A nanobody against a FlgN family protein from Thermincola

A glutamate on one of the target's helices stood out at this site, hydrogen-bonded to the backbone of the nanobody's CDR2 loop. The target was a FlgN family protein from Thermincola, possibly a single domain of it. All structures and binding outcomes here were computed, and none was measured.

Target sequence: MLKLAEELIAILQEQLDLYTQLLNLARAKRPVLVKGKIEELDGITKQEEAIIFQVGRLEGQRNRIHQALANHFALSPANLTATELEKRLDADAAARLRCVFDKMVNIFAELEKENKTNTELIEHSLEYVNFYLNILSNTDTSPSYNDNDKDRKNEAPARIFDQKI

Starting nanobody: QVQLQESGGGLVQAGGSLRLSCAASGRTYLIRAMGWFRQAPGKEREFVAAITWLAGYTNYADSVKGRFTISRDNAKNTVYLQMNSLKPEDTAVYYCAAITLDGPLLEFSYWGQGTQVTVSS

Here is the predicted structure of the unmutated complex.
Amino acid sequence: MLKLAEELIAILQEQLDLYTQLLNLARAKRPVLVKGKIEELDGITKQEEAIIFQVGRLEGQRNRIHQALANHFALSPANLTATELEKRLDADAAARLRCVFDKMVNIFAELEKENKTNTELIEHSLEYVNFYLNILSNTDTSPSYNDNDKDRKNEAPARIFDQKI
Amino acid sequence: QVQLQESGGGLVQAGGSLRLSCAASGRTYLIRAMGWFRQAPGKEREFVAAITWLAGYTNYADSVKGRFTISRDNAKNTVYLQMNSLKPEDTAVYYCAAITLDGPLLEFSYWGQGTQVTVSS
């Protein structure tokens, strides 16, 4: 098997493992959103960002290997698609590459579905919080929080969130 | 759904400094990373720097390491690019971009209009 193809498959497998972790985090996020556990949500979001960063670094390595494969096969990088690469690899490497890509397509579909649901829950929760903030703003008259705001345009009700003002 | 607006570009002498800003608006709670790209006339757009939104991991192109610093202010939904020791080859239109939860998590899906940076010798 071509050594570059082995390196590519190994990097794609690492990316697949990271995408699987993203899917697990997306699923874990839902009960946290439903119950409003802000510290847990913050922790999950930071883990997502760490995974995004790691995938980004692996993508750099994948791109270098992709360019080396294109050179090996005398193709431009744009013309070396997954399909063209599969045609040029031995049967074992081609089958392993297709397996990884099929799993990636599956995980991307699941992740998109989970992220759509989580986005809707976030938006609903923000609408609910904004509703309460508007109610509290209309009733909060504390002098330490509600200083001289009458000169401001498009003023938000931020003065209800005081610690002292 | 996310709007990005760059500012801070302009004309500066070689060796000088500029600070670019990019303000995000709209569904900013979906942002997971922000970055800067640049495109000189007749060249392809190239990566400059990126920062993850909450965690703050940063990455830089080799050509700008040690000279440019990316940072963010989450309270203002703004990312900054501090550009020091500017060179004529840094002349380009600089674009702000974002990775968001509602898009592919490895792709910068939202882009600003760009701001011109010109470094004179």
């Amino acid at each position: 098997m071509l050594k570059l193809a082995e390196e590519l498959i190994a990097i794609l497998q690492e990316q697949l493992d990271l995408y699987t972790q993203l899917l697990n985090l997306a699923r874990a996020k839902r009960p946290v959103l439903v119950k409003g556990k802000i510290e847990e949500l913050d922790g999950i979001t930071k883990q997502e960002e760490a995974i995004i960063f790691q995938v980004g670094r692996l993508e750099g390595q994948r791109n270098r290997i992709h360019q080396a494969l294109a050179n090996h096969f005398a193709l431009s990088p744009a013309n070396l698609t997954a399909t063209e690469l599969e045609k040029r690899l031995d049967a074992d490497a081609a089958a392993r590459l297709r397996c990884v890509f099929d799993k990636m397509v599956n995980i991307f579909a699941e992740l998109e579905k989970e992220n759509k649901t989580n986005t809707e829950l976030i938006e609903h929760s923000l609408e609910y919080v904004n509703f309460y903030l508007n109610i509290l703003s209309n009733t909060d008259t504390s002098p330490s929080y509600n200083d001289n705001d009458k000169d401001r345009k498009n003023e938000a009700p931020a003065r209800i969130f005081d610690q002292k003002i | 759904q996310v709007q990005l607006q760059e500012s801070g570009g302009g004309l500066v002498q070689a060796g000088g400094s500029l600070r670019l800003s990019c303000a995000a608006s709209g569904r900013t709670y979906l942002i997971r990373a922000m970055g800067w790209f640049r495109q000189a006339p007749g060249k392809e757009r190239e990566f400059v720097a990126a920062i993850t939104w909450l965690a703050g991991y940063t990455n830089y192109a080799d050509s700008v390491k040690g000279r440019f610093t990316i940072s963010r202010d989450n309270a203002k939904n703004t990312v900054y690019l501090q550009m020091n020791s500017l060179k004529p080859e840094d002349t380009a239109v600089y674009y702000c971009a974002a990775i968001t939860l509602d898009g592919p998590l490895l792709e910068f899906s939202y882009w600003g209009q760009g701001t011109q940076v010109t470094v004179s010798s």

Numbering is sequential along each chain, without an antibody scheme. The glutamate was the target's Glu49. Nearby, CDR2 also covered target Ala50 and Phe53, while CDR1 reached Glu123 and CDR3 lay against Tyr19, Leu22 and Ile52. Each trial was compared with the parent sequence, meaning the best design up to that point.

1. Arginine in place of Leu54, in CDR2, gave a predicted gain. Leucine had rested against target Thr45, Lys46 and Glu49. Arginine kept the backbone hydrogen bond to Glu49 and added a salt bridge to Asp42, although its charge lay close to Lys46. The pose also shifted, bringing CDR3 new contacts with target Ile52, Arg159 and Ile160, so the benefit need not have come from the salt bridge. Arg54 was carried forward.

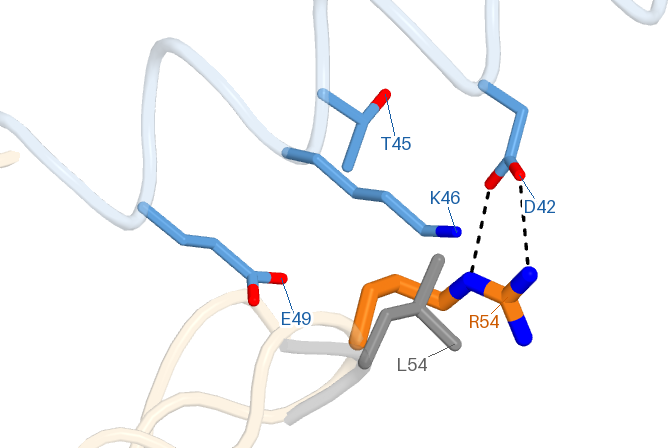
Arginine (orange) in place of Leu54 (gray, old binder overlaid on the new pose), with target Asp42, Thr45, Lys46 and Glu49 in blue. Only one of the repeated predictions is pictured each time, with dashes for its possible hydrogen bonds; a bond that most other predictions lack is treated as absent in the text.

2. Isoleucine in place of Ala55 was predicted to be damaging. It preserved alanine's backbone bond to target Glu49 and added packing against Lys46, Glu49 and Ala50. However, the nanobody moved, and CDR3 lost its bond to target Ile160 and its packing on Arg159. A branched side chain may have fitted poorly so close to the helix. Alanine stayed.

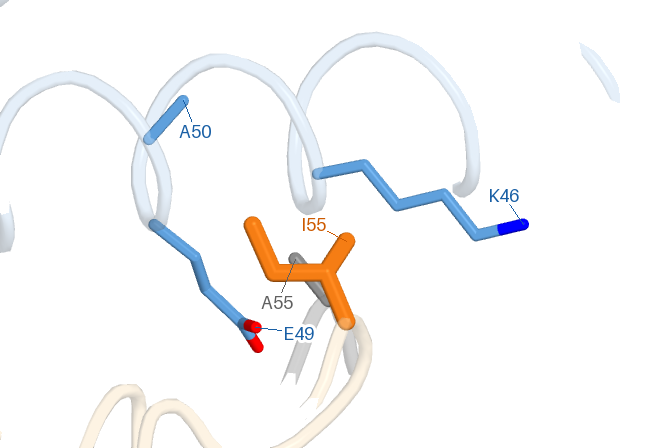
Isoleucine in place of Ala55, beside target Lys46, Glu49 and Ala50.

3. Predicted affinity fell sharply with histidine in place of Leu30 and phenylalanine in place of Glu107. In CDR1, histidine touched target Thr119 as leucine had. In CDR3, phenylalanine gave up the salt bridge to target Arg159 and found no stable partner, while binder Leu106 lost contact with Ile52 and Ile160. Either substitution could have been responsible, and neither was kept.

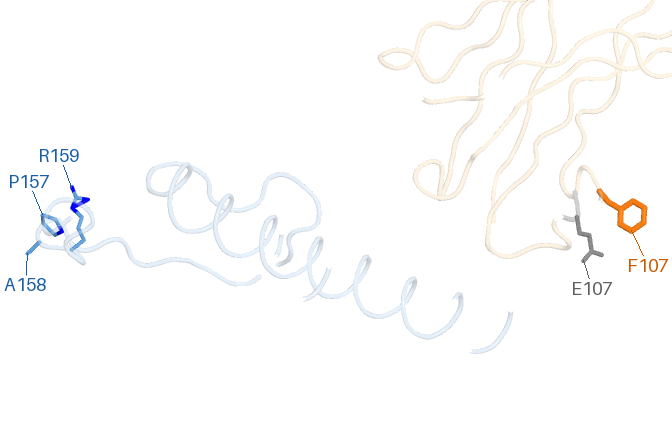
Phenylalanine in place of Glu107, with target Pro157, Ala158 and Arg159.

4. Proline in place of Leu105, in CDR3, was predicted to be advantageous. Leucine had only grazed target Leu22 and Asn115, whereas proline settled against Phe108, Leu111 and Glu112. Its compact ring probably suited this partly nonpolar patch and may have steadied the loop. In the shifted pose binder Thr52 gained a hydrogen bond to Glu49, although the links to target Arg159 and Ile160 disappeared. Pro105 joined the parent sequence.

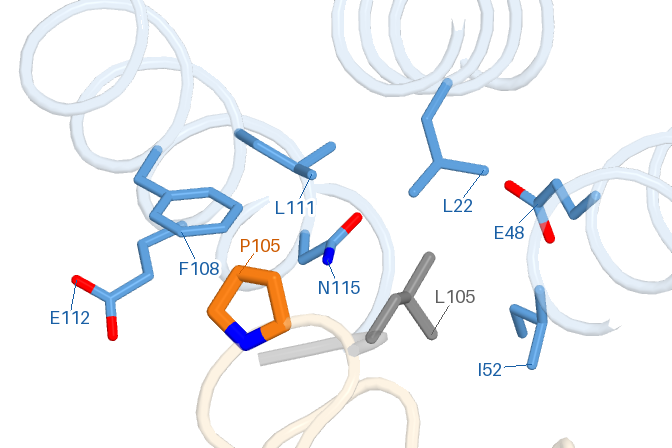
Proline in place of Leu105, among target residues including Leu22, Phe108, Leu111, Glu112 and Asn115.

5. Valine in place of Asn59 brought a predicted loss. This CDR2 asparagine had both packed against target Phe53 and hydrogen-bonded to its backbone. Valine could only pack, suggesting that the polar amide mattered even beside an aromatic ring. Asparagine was retained.

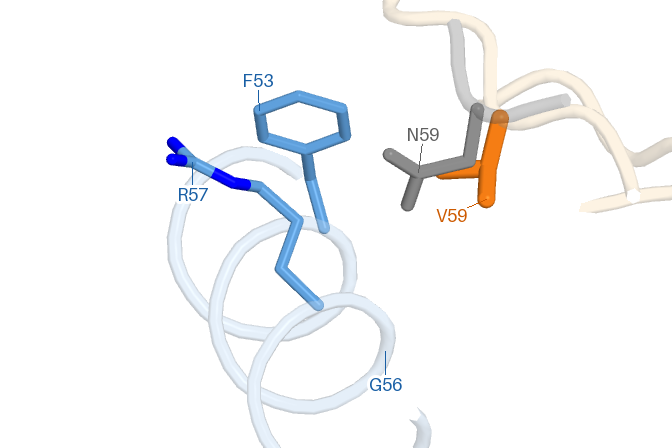
Valine in place of Asn59, near target Phe53, Gly56 and Arg57.

6. With threonine in place of Gly26 and proline in place of Tyr57, predicted affinity fell. Position 26 in CDR1 made no lasting contact in either form. In CDR2, tyrosine had spanned target Glu49, Ala50 and Phe53, but proline reached only Phe53, and binder Thr52 lost its bond to Glu49. New packing on target Ile52 evidently did not compensate. The reduced coverage was a plausible cause, though untested alone, and the pair was dropped.

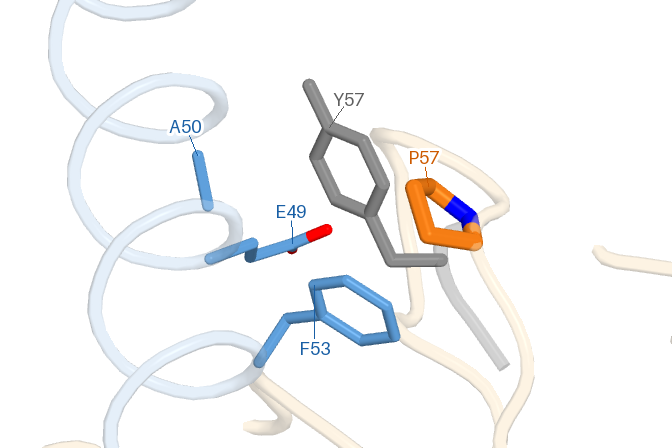
Proline in place of Tyr57, facing target Glu49, Ala50 and Phe53.

7. Tyrosine in place of Thr28 left predicted affinity essentially unchanged. Neither side chain at this CDR1 position engaged the target consistently. Binder Thr52 lost its hydrogen bond to Glu49 at no apparent cost, so that bond was probably not decisive. The parent sequence stood.

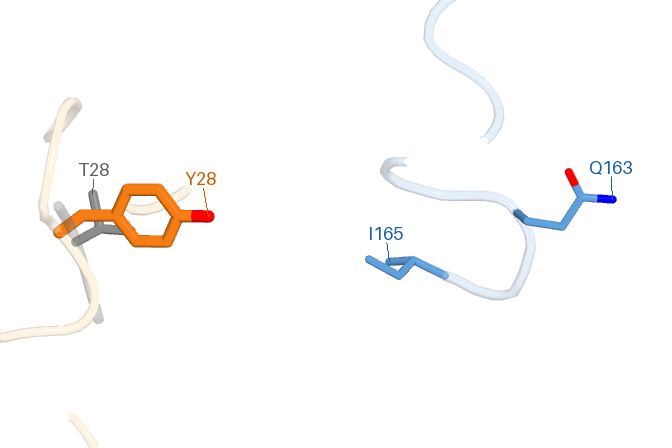
Tyrosine in place of Thr28, with target Gln163 and Ile165.

8. Glutamine in place of Arg32, together with aspartate in place of Ser109, was predicted to be tolerated. The CDR1 arginine had touched target Thr45 and formed a salt bridge with Glu48, but sat near the like charge of Lys29. Glutamine gave up both attraction and repulsion, perhaps an even trade, and packed against Ile52. Position 109 in CDR3 remained without a partner, while binder Asp102 reached target Thr119. Neither substitution was adopted.

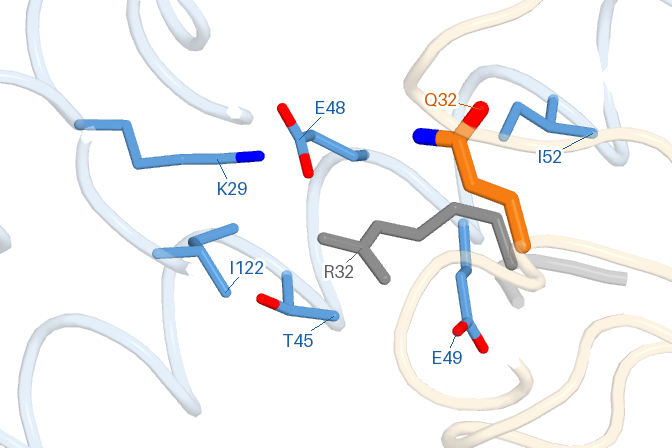
Glutamine in place of Arg32, with target residues including Lys29, Thr45, Glu48 and Ile52.

9. A predicted loss followed from serine in place of Ala55. Serine added its own hydrogen bond to target Glu49, but alanine's packing on Lys46 went, as did the bonds from binder Thr52 and Trp53 to Glu49. The hydroxyl may have disturbed the way the loop held the glutamate. Having outperformed both a bulkier and a more polar residue, alanine remained.

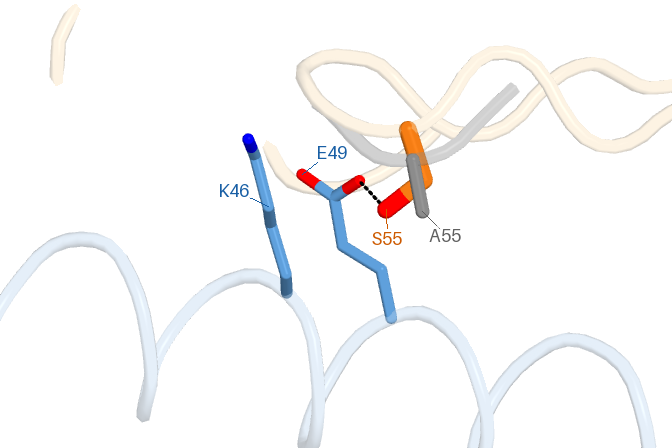
Serine in place of Ala55, beside target Lys46 and Glu49.

10. Glycine in place of Tyr29 and asparagine in place of Ala33, both in CDR1, were predicted to be damaging together. Tyrosine had hydrogen-bonded to target Glu123 and packed against it and Leu126, all of which glycine lost. Asparagine made fuller contact with target Ile52 than alanine had. Removing the ring seemed the likelier cause, but the two effects were not separated. Both were discarded.

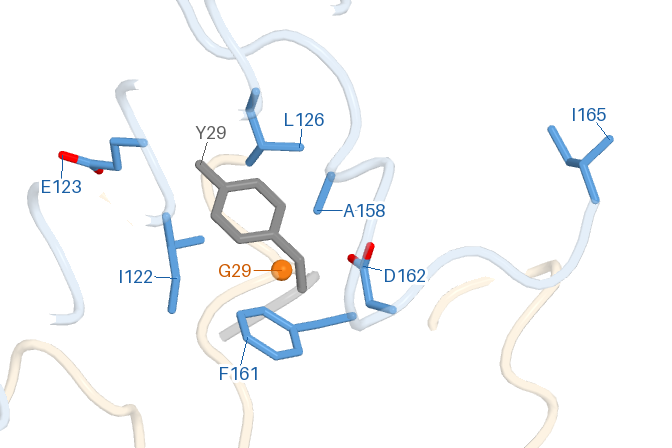
Glycine in place of Tyr29, with target residues including Ile122, Glu123 and Leu126.

11. Leucine in place of Arg54, reversing the first substitution, was neutral in the prediction. The salt bridge to target Asp42 vanished, but leucine packed along Thr45, Lys46 and Glu49 and kept the backbone bond. With Pro105 present, the salt bridge was apparently dispensable, and the contacts did not make clear why arginine had helped earlier. Arg54 stayed in the parent sequence.

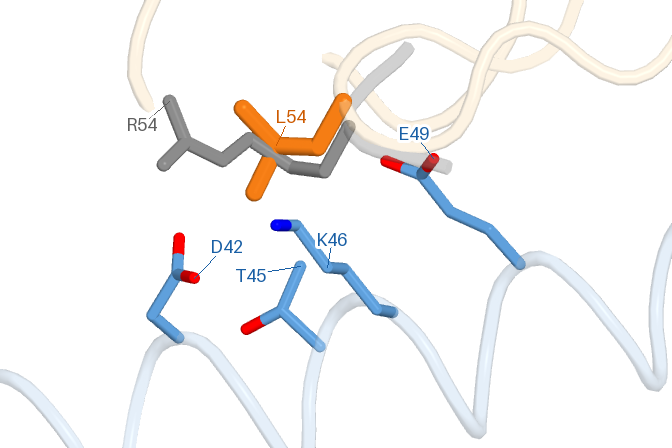
Leucine in place of Arg54, against target Asp42, Thr45, Lys46 and Glu49.

12. Predicted affinity rose with glutamine in place of Arg32 and methionine in place of Ile99. Glutamine again left target Glu48 and Lys29 for Ile52. In CDR3, isoleucine had scarcely reached that same residue, whereas the longer, flexible methionine packed against it. As the pose adjusted, binder Leu106 took over the contact with target Phe108 from Pro105. The neutral result of trial 8 pointed toward methionine or the combination, but methionine was never tested alone. Both were carried forward.

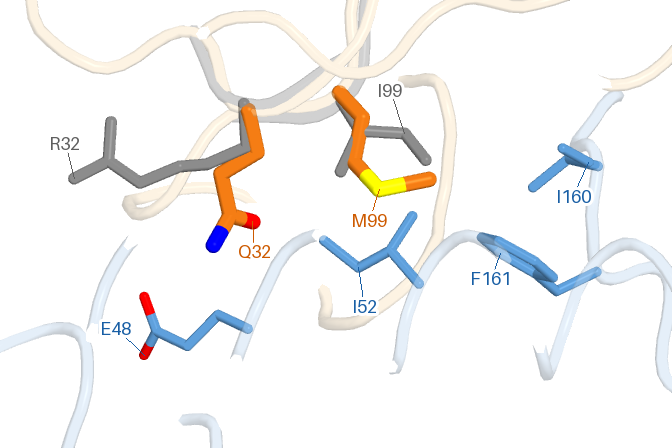
Glutamine in place of Arg32 and methionine in place of Ile99, with the old binder overlaid on the new pose, near target Glu48, Ile52, Ile160 and Phe161.

13. Valine in place of Tyr57 with tyrosine in place of Leu101 produced a large predicted loss. Like proline before it, valine touched target Phe53 but missed Glu49 and Ala50. In CDR3, tyrosine exchanged leucine's packing on target Asn115 for a backbone hydrogen bond. Binder Trp53 also lost its backbone bond to Glu49. This again suggested a need for the ring at position 57, though bulk at 101 may have contributed. The pair was rejected.

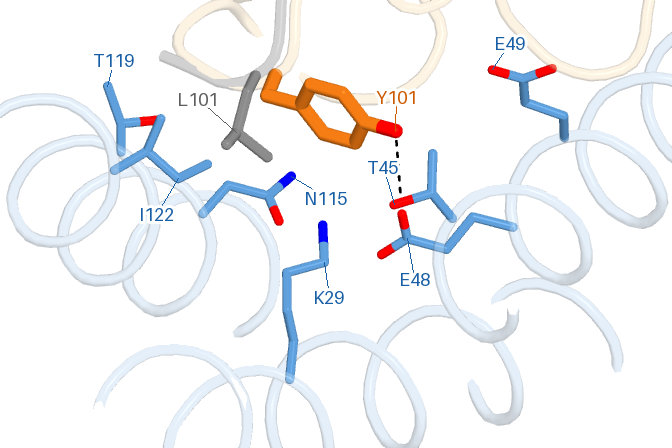
Tyrosine in place of Leu101, among target residues including Asn115, Thr119 and Ile122.

14. Lysine in place of Arg27 and isoleucine in place of Leu106 made little predicted difference. Lysine preserved the CDR1 salt bridge to target Glu123. Isoleucine still touched target Tyr19 and Leu22, trading Ile52 and Phe108 for Val55. Both substitutions conserved the original chemistry, which probably explained the tolerance. The parent sequence was unchanged.

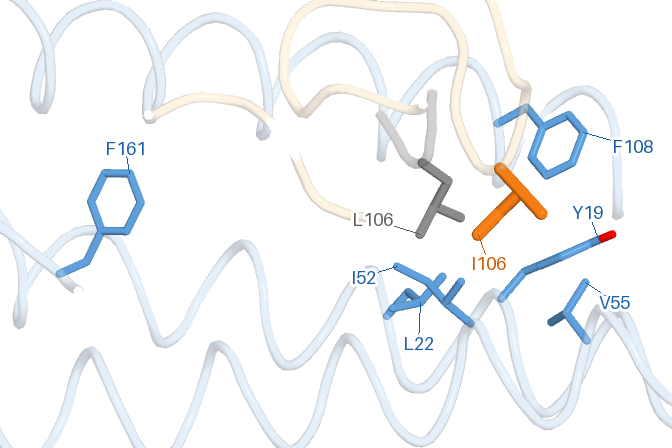
Isoleucine in place of Leu106, with target residues including Tyr19, Leu22, Ile52, Val55 and Phe108.

15. Lysine in place of Arg27, now with phenylalanine in place of Tyr29, was also predicted to be tolerated. The salt bridge to target Glu123 survived. Phenylalanine lost tyrosine's hydrogen bond to Glu123 and its contacts with Tyr132 and Leu133, but still lay against Glu123 and Val129 and reached Ile122. The ring therefore seemed more important than its hydroxyl. Neither substitution was kept.

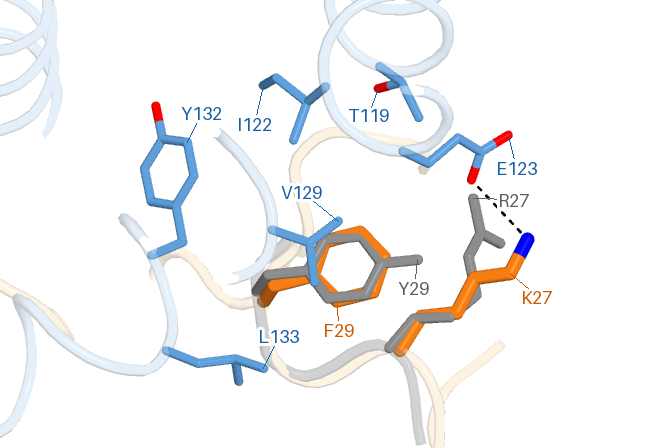
Phenylalanine in place of Tyr29 and lysine in place of Arg27, with target residues including Ile122, Glu123, Val129, Tyr132 and Leu133.

The best design came from trial 12 and carried Gln32, Arg54, Met99 and Pro105. It showed a large predicted gain over the starting nanobody, and its interface was modelled with confidence.

Final nanobody: QVQLQESGGGLVQAGGSLRLSCAASGRTYLIQAMGWFRQAPGKEREFVAAITWRAGYTNYADSVKGRFTISRDNAKNTVYLQMNSLKPEDTAVYYCAAMTLDGPPLEFSYWGQGTQVTVSS

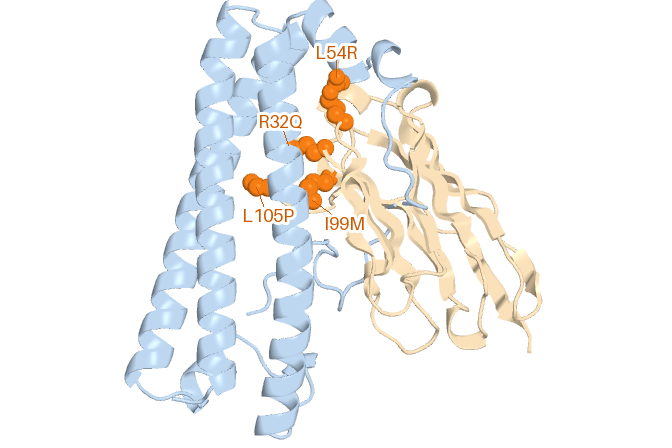
The final complex, with the target pale blue, the nanobody pale orange and the side chains that differed from the start as orange spheres.

Overall, the predictions favored a binder whose CDR2 backbone held target Glu49, with a small alanine at 55, tyrosine at 57 across Ala50 and Phe53, and asparagine at 59 bonding to the Phe53 backbone. Position 54 accepted arginine or leucine once Pro105 was present. In CDR1, the region around target Glu123 suited a positive charge at 27 and an aromatic ring at 29.

The nonpolar surface favored close packing: proline at 105 against target Leu111 and Glu112, a branched aliphatic residue at 106 against Tyr19 and Leu22, and methionine at 99 paired with glutamine at 32 on Ile52. The predictions argued against a bulky or polar residue at 55 and valine at 59. Less certainly, because they came in pairs, they also disfavored removing the rings at 29 or 57, or introducing histidine at 30, tyrosine at 101 or phenylalanine at 107.